The target is a phytocyanin domain-containing protein from Petrosaviidae.

Target sequence: MQPTVSSWRSSRSSLIISSLQVLVIFMKMVSSQSHNHLVGGSIWSIPVSNDFYITWSSNQSFFVGDNLVFRFDTGLYDVKQVSRREFENCSAENAFRTFEIGPATVSLIEEGMHYFICSFGNYCFLGLKVSVQVQRKPSR

Starting minibinder sequence: SIPAMVEYLLKMAKEVGSKRILNHVLQIASLHEEGKQTDEQTIEQLKRIKKKLKEKAAAKAAGEEDDD

Predicted starting complex, target first:
């Protein structure tokens, strides 16, 4: 008894679905690993343009469980986690956290917007600041 | 003076072999020449760099550190 064309296509469709499920499972396994984001893609330094870190951040996806890595020479820069208002005003008087030793690794524990500046001199006004939007990973 | 500090720190950065710090000194000098920061801001930045370069020079003399 030879299988009909519709029987063969039904079997082929089931195999195709199984192959897509394997690919989806593999992609989820890769995407479920925590990622270290090197802020700015290089050292934490006064950028050439004021929008460098804004552009960098907008091209990234940040999830709860990821880390930010700020690479800098200790003593030449710092990282201070601040409120939205302080980020906009380049003020660090009420910083939530301060990182003075480079490199600094910052765990992203909560979803939402998080704001970081360098508090030295006028560096923040020159664009040495970054905001990141942290998302919850998709449900498993 | 700021030009004299810049010249001195460029020499120190070259002696310790730090391209990263050499470029940072050049950036500070450029910001100052463009009027984008005050003399006081520039001097504060150059003093921080000087301290860091002295630390790197001392580590290099002791054989503890390579350039970055």
């Amino acid at each position: 008894m030879q299988p009909t064309v519709s029987s063969w296509r039904s079997s082929r469709s089931s195999l195709i679905i199984s192959s897509l499920q394997v690919l989806v499972i593999f992609m989820k396994m890769v995407s479920s690993q925590s990622h270290n984001h090197l802020v700015g893609g290089s050292i934490w330094s006064i950028p050439v343009s004021n929008d460098f870190y804004i552009t960098w951040s907008s091209n990234q996806s940040f999830f709860v469980g990821d880390n930010l890595v700020f690479r800098f020479d200790t003593g030449l820069y710092d990282v201070k986690q601040v409120s939205r208002r302080e980020f906009e005003n380049c003020s660090a008087e009420n910083a939530f956290r301060t990182f003075e030793i480079g490199p600094a690794t910052v765990s992203l524990i909560e979803e939402g917007m998080h704001y970081f500046i360098c508090s030295f001199g006028n560096y923040c006004f020159l664009g040495l600041k970054v905001s990141v939007q942290v998302q919850r990973k998709p449900s498993r | 003076s700021i030009p004299a500090m810049v010249e001195y720190l460029l020499k120190m950065a070259k002696e310790v072999g730090s391209k990263r710090i050499l470029n940072h000194v050049l950036q500070i000098a450029s910001l100052h020449e463009e009027g984008k920061q005050t003399d006081e801001q520039t001097i504060e930045q150059l003093k921080r760099i000087k301290k860091k370069l002295k630390e790197k020079a001392a580590a290099k003399a002791a054989g503890e550190e390579d350039d970055d």

Nothing here is measured in a lab: every structure is a computed prediction, and so is the effect of every change.

## Candidate 1: Q41N

Would you expect Q41N to loosen the binder's hold on the target? Yes, the predicted hold is looser than that of the reference, the best design so far and at present the starting one. In binder helix 3, Q41 rests against target N122, whereas the shorter asparagine meets target G121. Nearby contacts rearrange, with binder Q45 moving its hydrogen bond from target N122 to Y123. Reach may matter here, and Q41 stays.

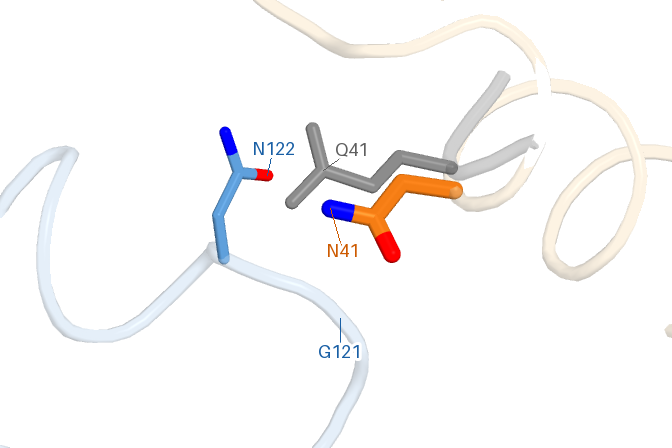
Q41N is shown by target G121 and N122, with the old side chain gray, the new one orange and target residues blue. Only one of the repeated predictions is pictured each time, with dashes for its possible hydrogen bonds; a bond that most other predictions lack is treated as absent in the text.

## Candidate 2: Q41M

What does Q41M do to predicted affinity? It leaves it about the same, so the reference stands. Methionine keeps the contact with target N122, suggesting that length counts for more than the amide. Binder H24 and I28 gain contacts with target Y123, while binder Q45 loses its hydrogen bond to target N122.

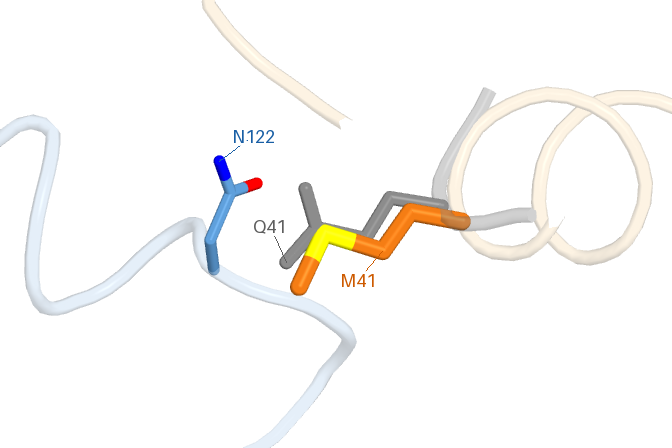
Q41M is shown beside target N122.

## Candidate 3: E44K and Q45D

Would E44K with Q45D count as affinity-maturing? Yes, computed affinity rises, and both changes enter the reference. In helix 3, E44 grazes target G121, while K44 has no lasting partner. D45 gives up glutamine's hydrogen bond to target N122 but stays against target Y123, which binder H24 and I28 now also engage. Similar gains bring no benefit in candidate 2, so they are an incomplete explanation, and neither change can take sole credit.

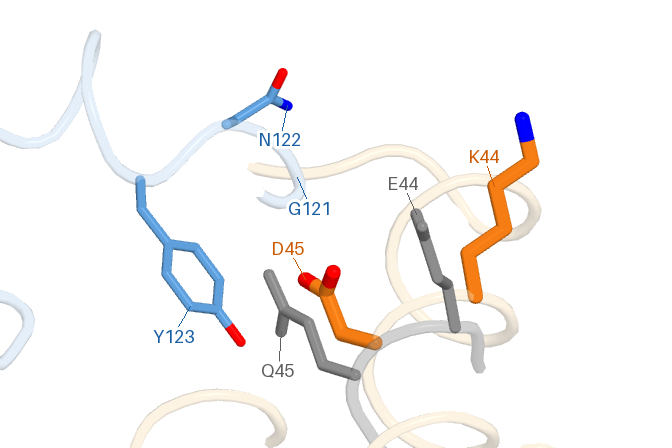
Q45D and E44K are shown with target G121, N122 and Y123.

## Candidate 4: I21M and D45Q

Should we expect I21M and D45Q to weaken the grip? Yes, the modelled grip is much weaker, and both are dropped. M21 in helix 2 touches target L76 as isoleucine does, and Q45 adds a hydrogen bond to target Y123. That tyrosine, however, loses its packing with binder H24 and its hydrogen bond with binder R48. Either change could be responsible.

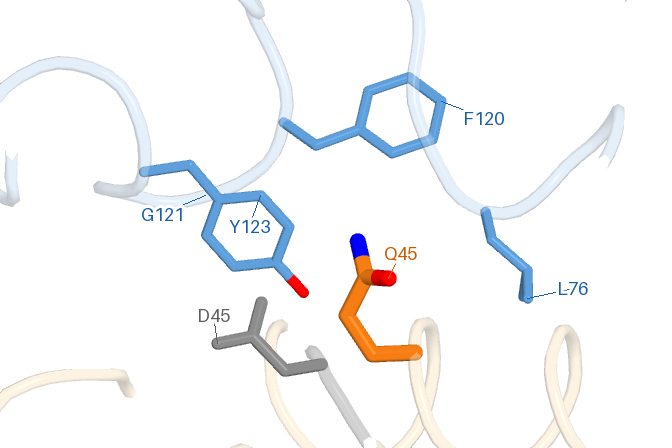
D45Q is shown with target L76, F120, G121 and Y123.

## Candidate 5: H24V and R48Y

How do H24V and R48Y affect affinity? They reduce predicted affinity sharply and are discarded. In the reference, H24 in helix 2 packs and hydrogen-bonds with target Y77 and Y123, while R48 in helix 3 lies on target F120 and bonds to Y123. Valine cannot supply histidine's side-chain hydrogen bonds, but the candidate cannot be placed reliably on the target, so its contacts are unknown.

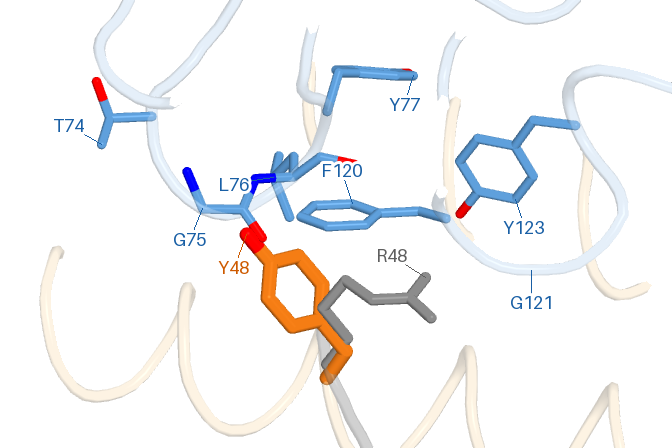
R48Y is overlaid on the earlier design's pose, near target L76, Y77, F120 and Y123.

## Candidate 6: Q27M and R48W

Do Q27M and R48W mature affinity? No, computed affinity erodes badly, and the reference stands. Q27 in helix 2 leans on target I46 and hydrogen-bonds to its backbone, a bond methionine cannot replace. Tryptophan puts a rigid ring system where flexible arginine meets target F120. No trustworthy arrangement emerges, leaving both as suspects.

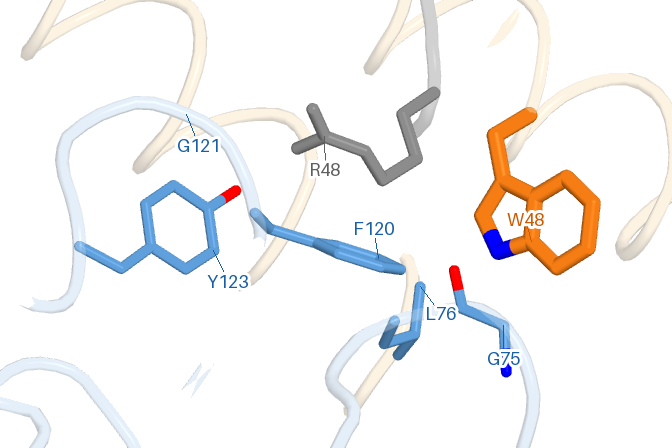
R48W is shown near target L76, F120 and Y123.

## Candidate 7: E40D

Would you expect E40D to loosen the hold? No, the predicted hold tightens, and D40 joins the reference. Neither acid at this helix 3 position touches the target consistently, so contacts do not explain the gain.

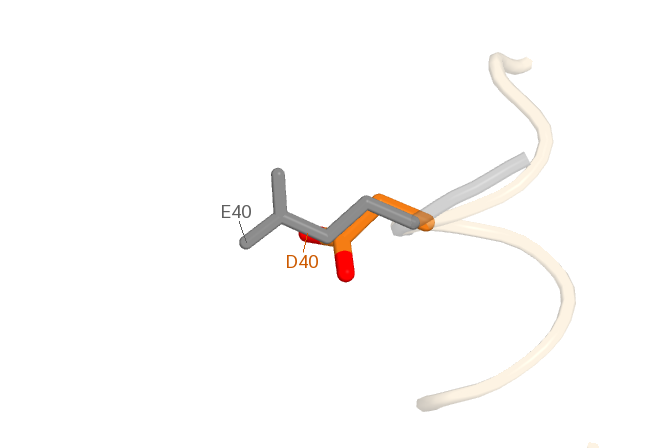
E40D is shown with no target residue close enough to draw.

## Candidate 8: K54E

What does K54E do to affinity? It leaves modelled affinity essentially alone, and K54 stays. Neither side chain has a steady target partner at this helix 3 site, which may be why reversing the charge matters little.

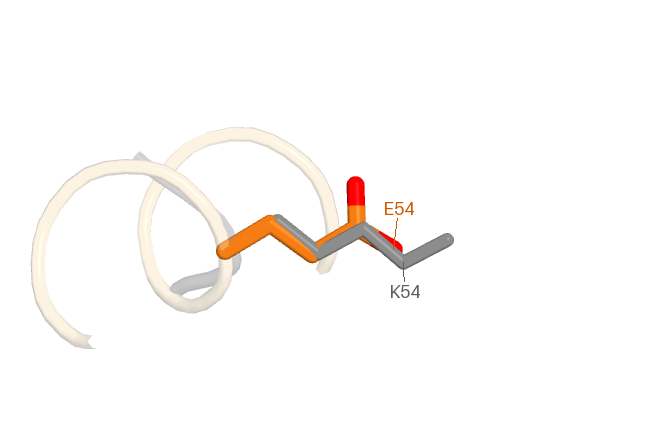
K54E is shown with no target residue in drawing range.

## Candidate 9: Q27L and K36T

Are Q27L and K36T an affinity-maturing pair? No, predicted affinity falls steeply, and neither is kept. L27 loses the hydrogen bond to target I46 and only brushes it. In the binder's loop, K36 skims target N122, while T36 bonds to it through the backbone and meets target L126. These gains may be outweighed in helix 2, where binder R20 and I21 also lose their packing against target I43 and L76, respectively.

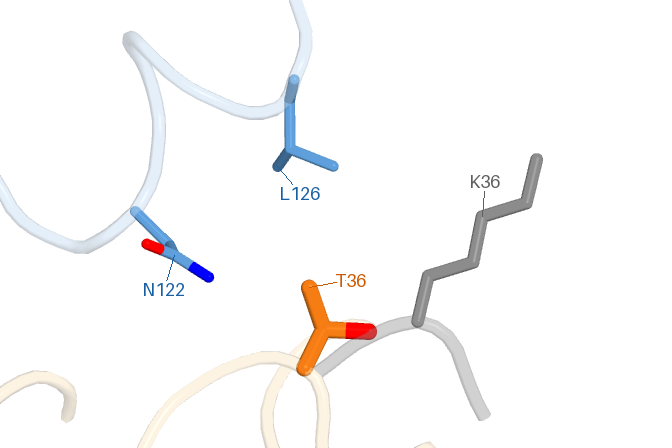
K36T is shown with target N122 and L126.

## Candidate 10: Q27L and Q37M

Might Q27L with Q37M slacken the grip? Yes, the predicted grip is far weaker, so the reference stands. L27 sits against target I46 but again lacks the backbone bond. Binder loop residue 37 only grazes the target before and after. The repeated loss points toward Q27's amide, although Q27L is never tested alone.

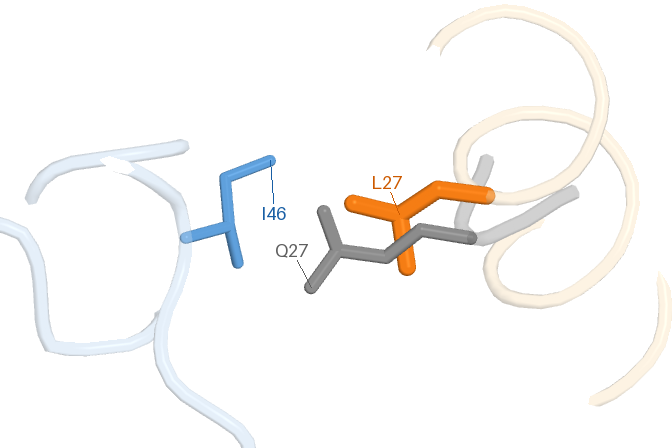
Q27L is shown beside target I46.

## Candidate 11: R48L

What happens to affinity with R48L? Computed affinity drops greatly, and R48 stays. Leucine retains the contact with target F120 but loses target L76 and the hydrogen bond to target Y123. Arginine's long chain and charged tip apparently span this patch in a way that a compact hydrophobic group cannot.

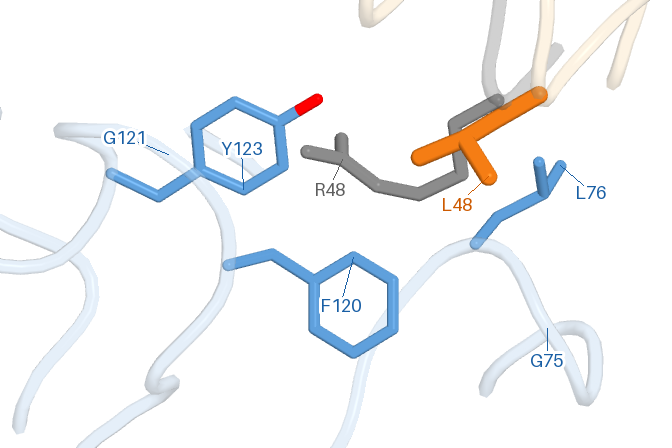
R48L is shown with target L76, F120 and Y123.

## Candidate 12: K52I

Would K52I be considered affinity-maturing? No, predicted affinity stays flat, and K52 remains. In helix 3, lysine hydrogen-bonds to the backbone of target T74 and lies against L76; isoleucine touches target G75 instead. Binder Q27 also loses its backbone bond, but new contacts from binder H24 and K36 to target L76 and L126 may compensate.

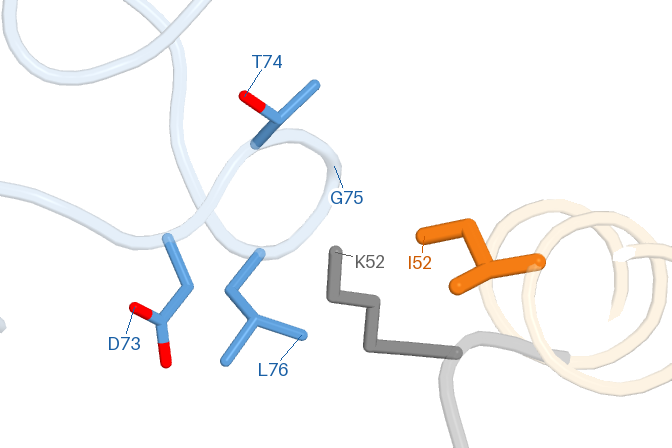
K52I is shown with target D73, T74, G75 and L76.

## Candidate 13: K52Y

Would you expect K52Y to loosen the hold? Yes, the modelled hold loosens greatly, and the change is dropped. Tyrosine presses against target D73, T74 and L76 without lysine's backbone bond. Since isoleucine forgoes both that bond and the charge harmlessly, the ring's bulk is the likelier problem.

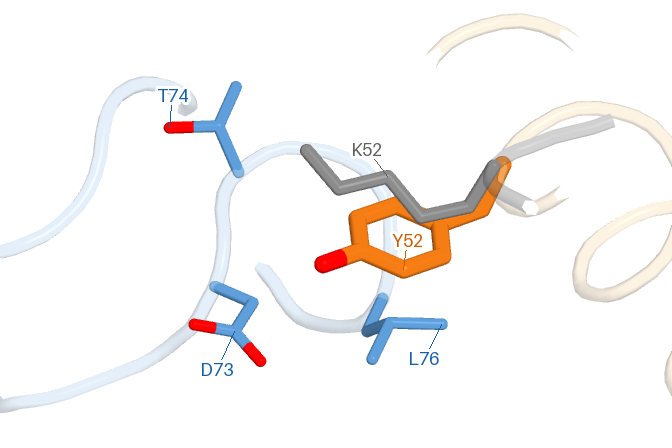
K52Y is shown with target D73, T74 and L76.

## Candidate 14: R48M

What does R48M do to affinity? It cuts predicted affinity heavily, so R48 stays. Like leucine, methionine keeps target F120 but loses L76 and Y123. A flexible, unbranched chain seems insufficient without arginine's extra reach and guanidinium group.

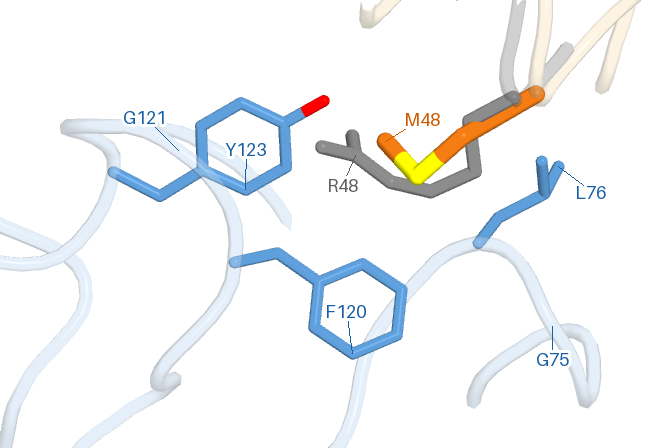
R48M is shown with target L76, F120 and Y123.

## Candidate 15: K52F

Does K52F mature affinity? No, it erodes computed affinity and is set aside. Phenylalanine contacts target D73 and L76, the bond to target T74 disappears, and binder I21 comes off target L76. This again suggests that an aromatic ring fits poorly beside this target loop.

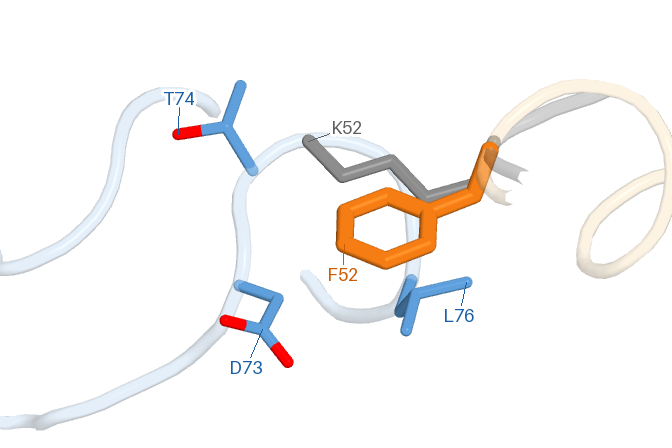
K52F is shown with target D73, T74 and L76.

## Candidate 16: D45G and K52A

Are D45G and K52A likely to weaken the hold? No, the predicted hold is about unchanged, and the reference stands. G45 scarcely reaches target Y123, and A52 keeps target L76 without the bond to T74. Binder R48 loses its bond to target Y123, while binder Q37 gains one to target N122. Neither lost bond appears indispensable.

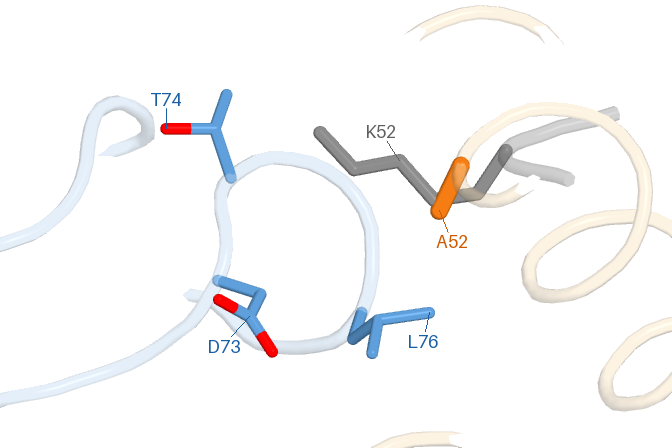
K52A is shown with target D73, T74 and L76.

## Candidate 17: K36N

How does K36N affect affinity? It lowers modelled affinity sharply, and K36 stays. A glancing contact with target N122 becomes a hydrogen bond from the binder's backbone, which does not explain the loss. Altered loop shape or charge is a possibility.

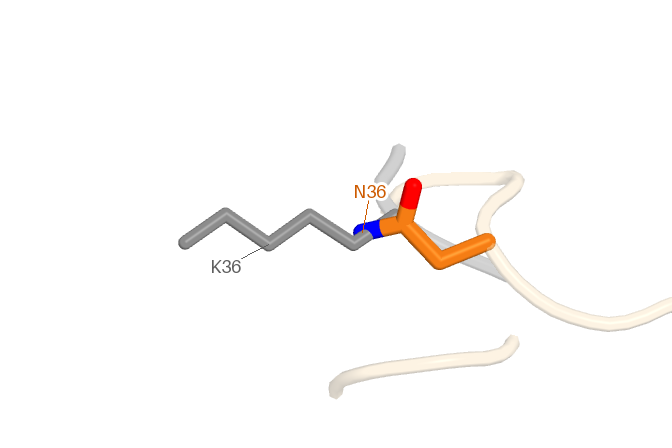
K36N is shown with no target residue near enough to draw.

## Candidate 18: R20Y and I21K

Would R20Y with I21K count as affinity-maturing? No, predicted affinity erodes severely, and neither is kept. In helix 2, Y20 still meets target I43 but replaces arginine's salt bridge to target D73 with simple packing. K21 takes over that bridge while giving up isoleucine's contact with target L76. Moving the charge seemingly cannot make up for the original pairing of a charged and a hydrophobic residue.

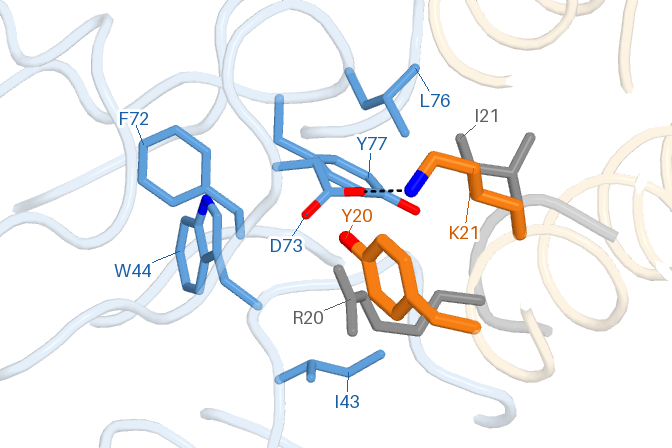
R20Y and I21K are shown near target I43, D73 and L76.

## Candidate 19: T42A

Would you expect T42A to loosen the hold? No, the computed hold tightens, and A42 enters the reference. Neither residue at this helix 3 position has a steady target contact, but binder K36 now rests on target L126 and binder Q37 hydrogen-bonds to target N122. Alanine favors helices and may help indirectly by settling the neighboring loop.

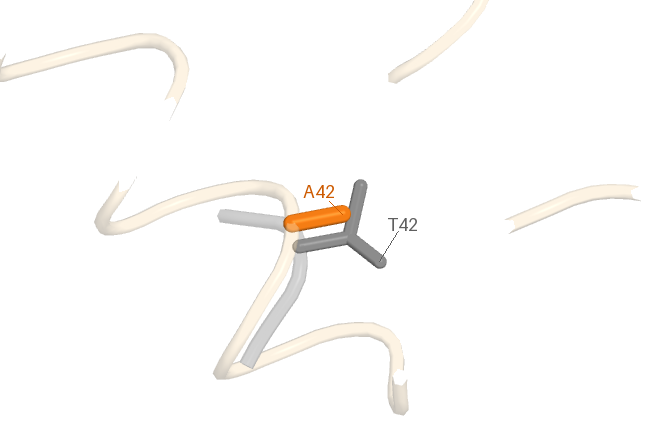
T42A is shown with no target residue close enough to draw.

## The final design

Which design comes out best? Candidate 19, carrying E40D, T42A, E44K and Q45D, is predicted to bind far better than the start, with a confidently modelled interface.

Final sequence: SIPAMVEYLLKMAKEVGSKRILNHVLQIASLHEEGKQTDDQAIKDLKRIKKKLKEKAAAKAAGEEDDD

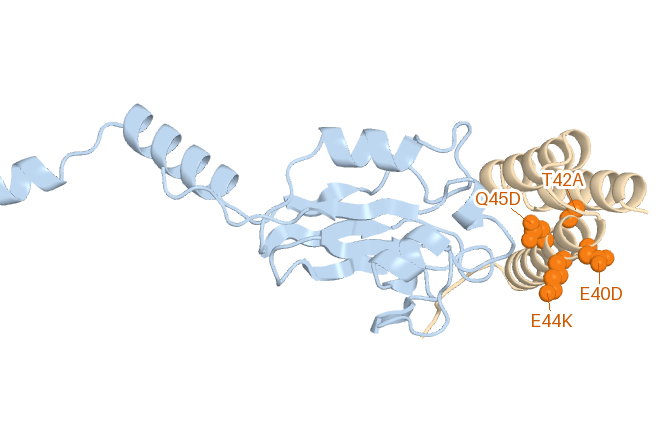
The final complex is shown with the target pale blue, the binder pale orange and side chains that differ from the start as orange spheres.

So what does this target want from a binder? In helix 2, the predictions favor a positive R20 beside target D73, a hydrophobic I21 on target L76, a hydrogen-bonding H24 ring at target Y77 and Y123, and a Q27 amide at the backbone of target I46, though the evidence comes from paired changes. Binder I28 and L31 add hydrophobic packing.

In the loop and helix 3, they favor K36 and Q37 near target N122, glutamine or methionine at 41, a short residue such as D45 against target Y123, and especially R48 across target G75, L76 and F120. Binder D40 and A42 help without steady target contact, and position 52 tolerates lysine, isoleucine or, alongside D45G, alanine. The predictions argue against asparagine at 36 or 41, aromatic rings at 52, and hydrophobic replacements for R48.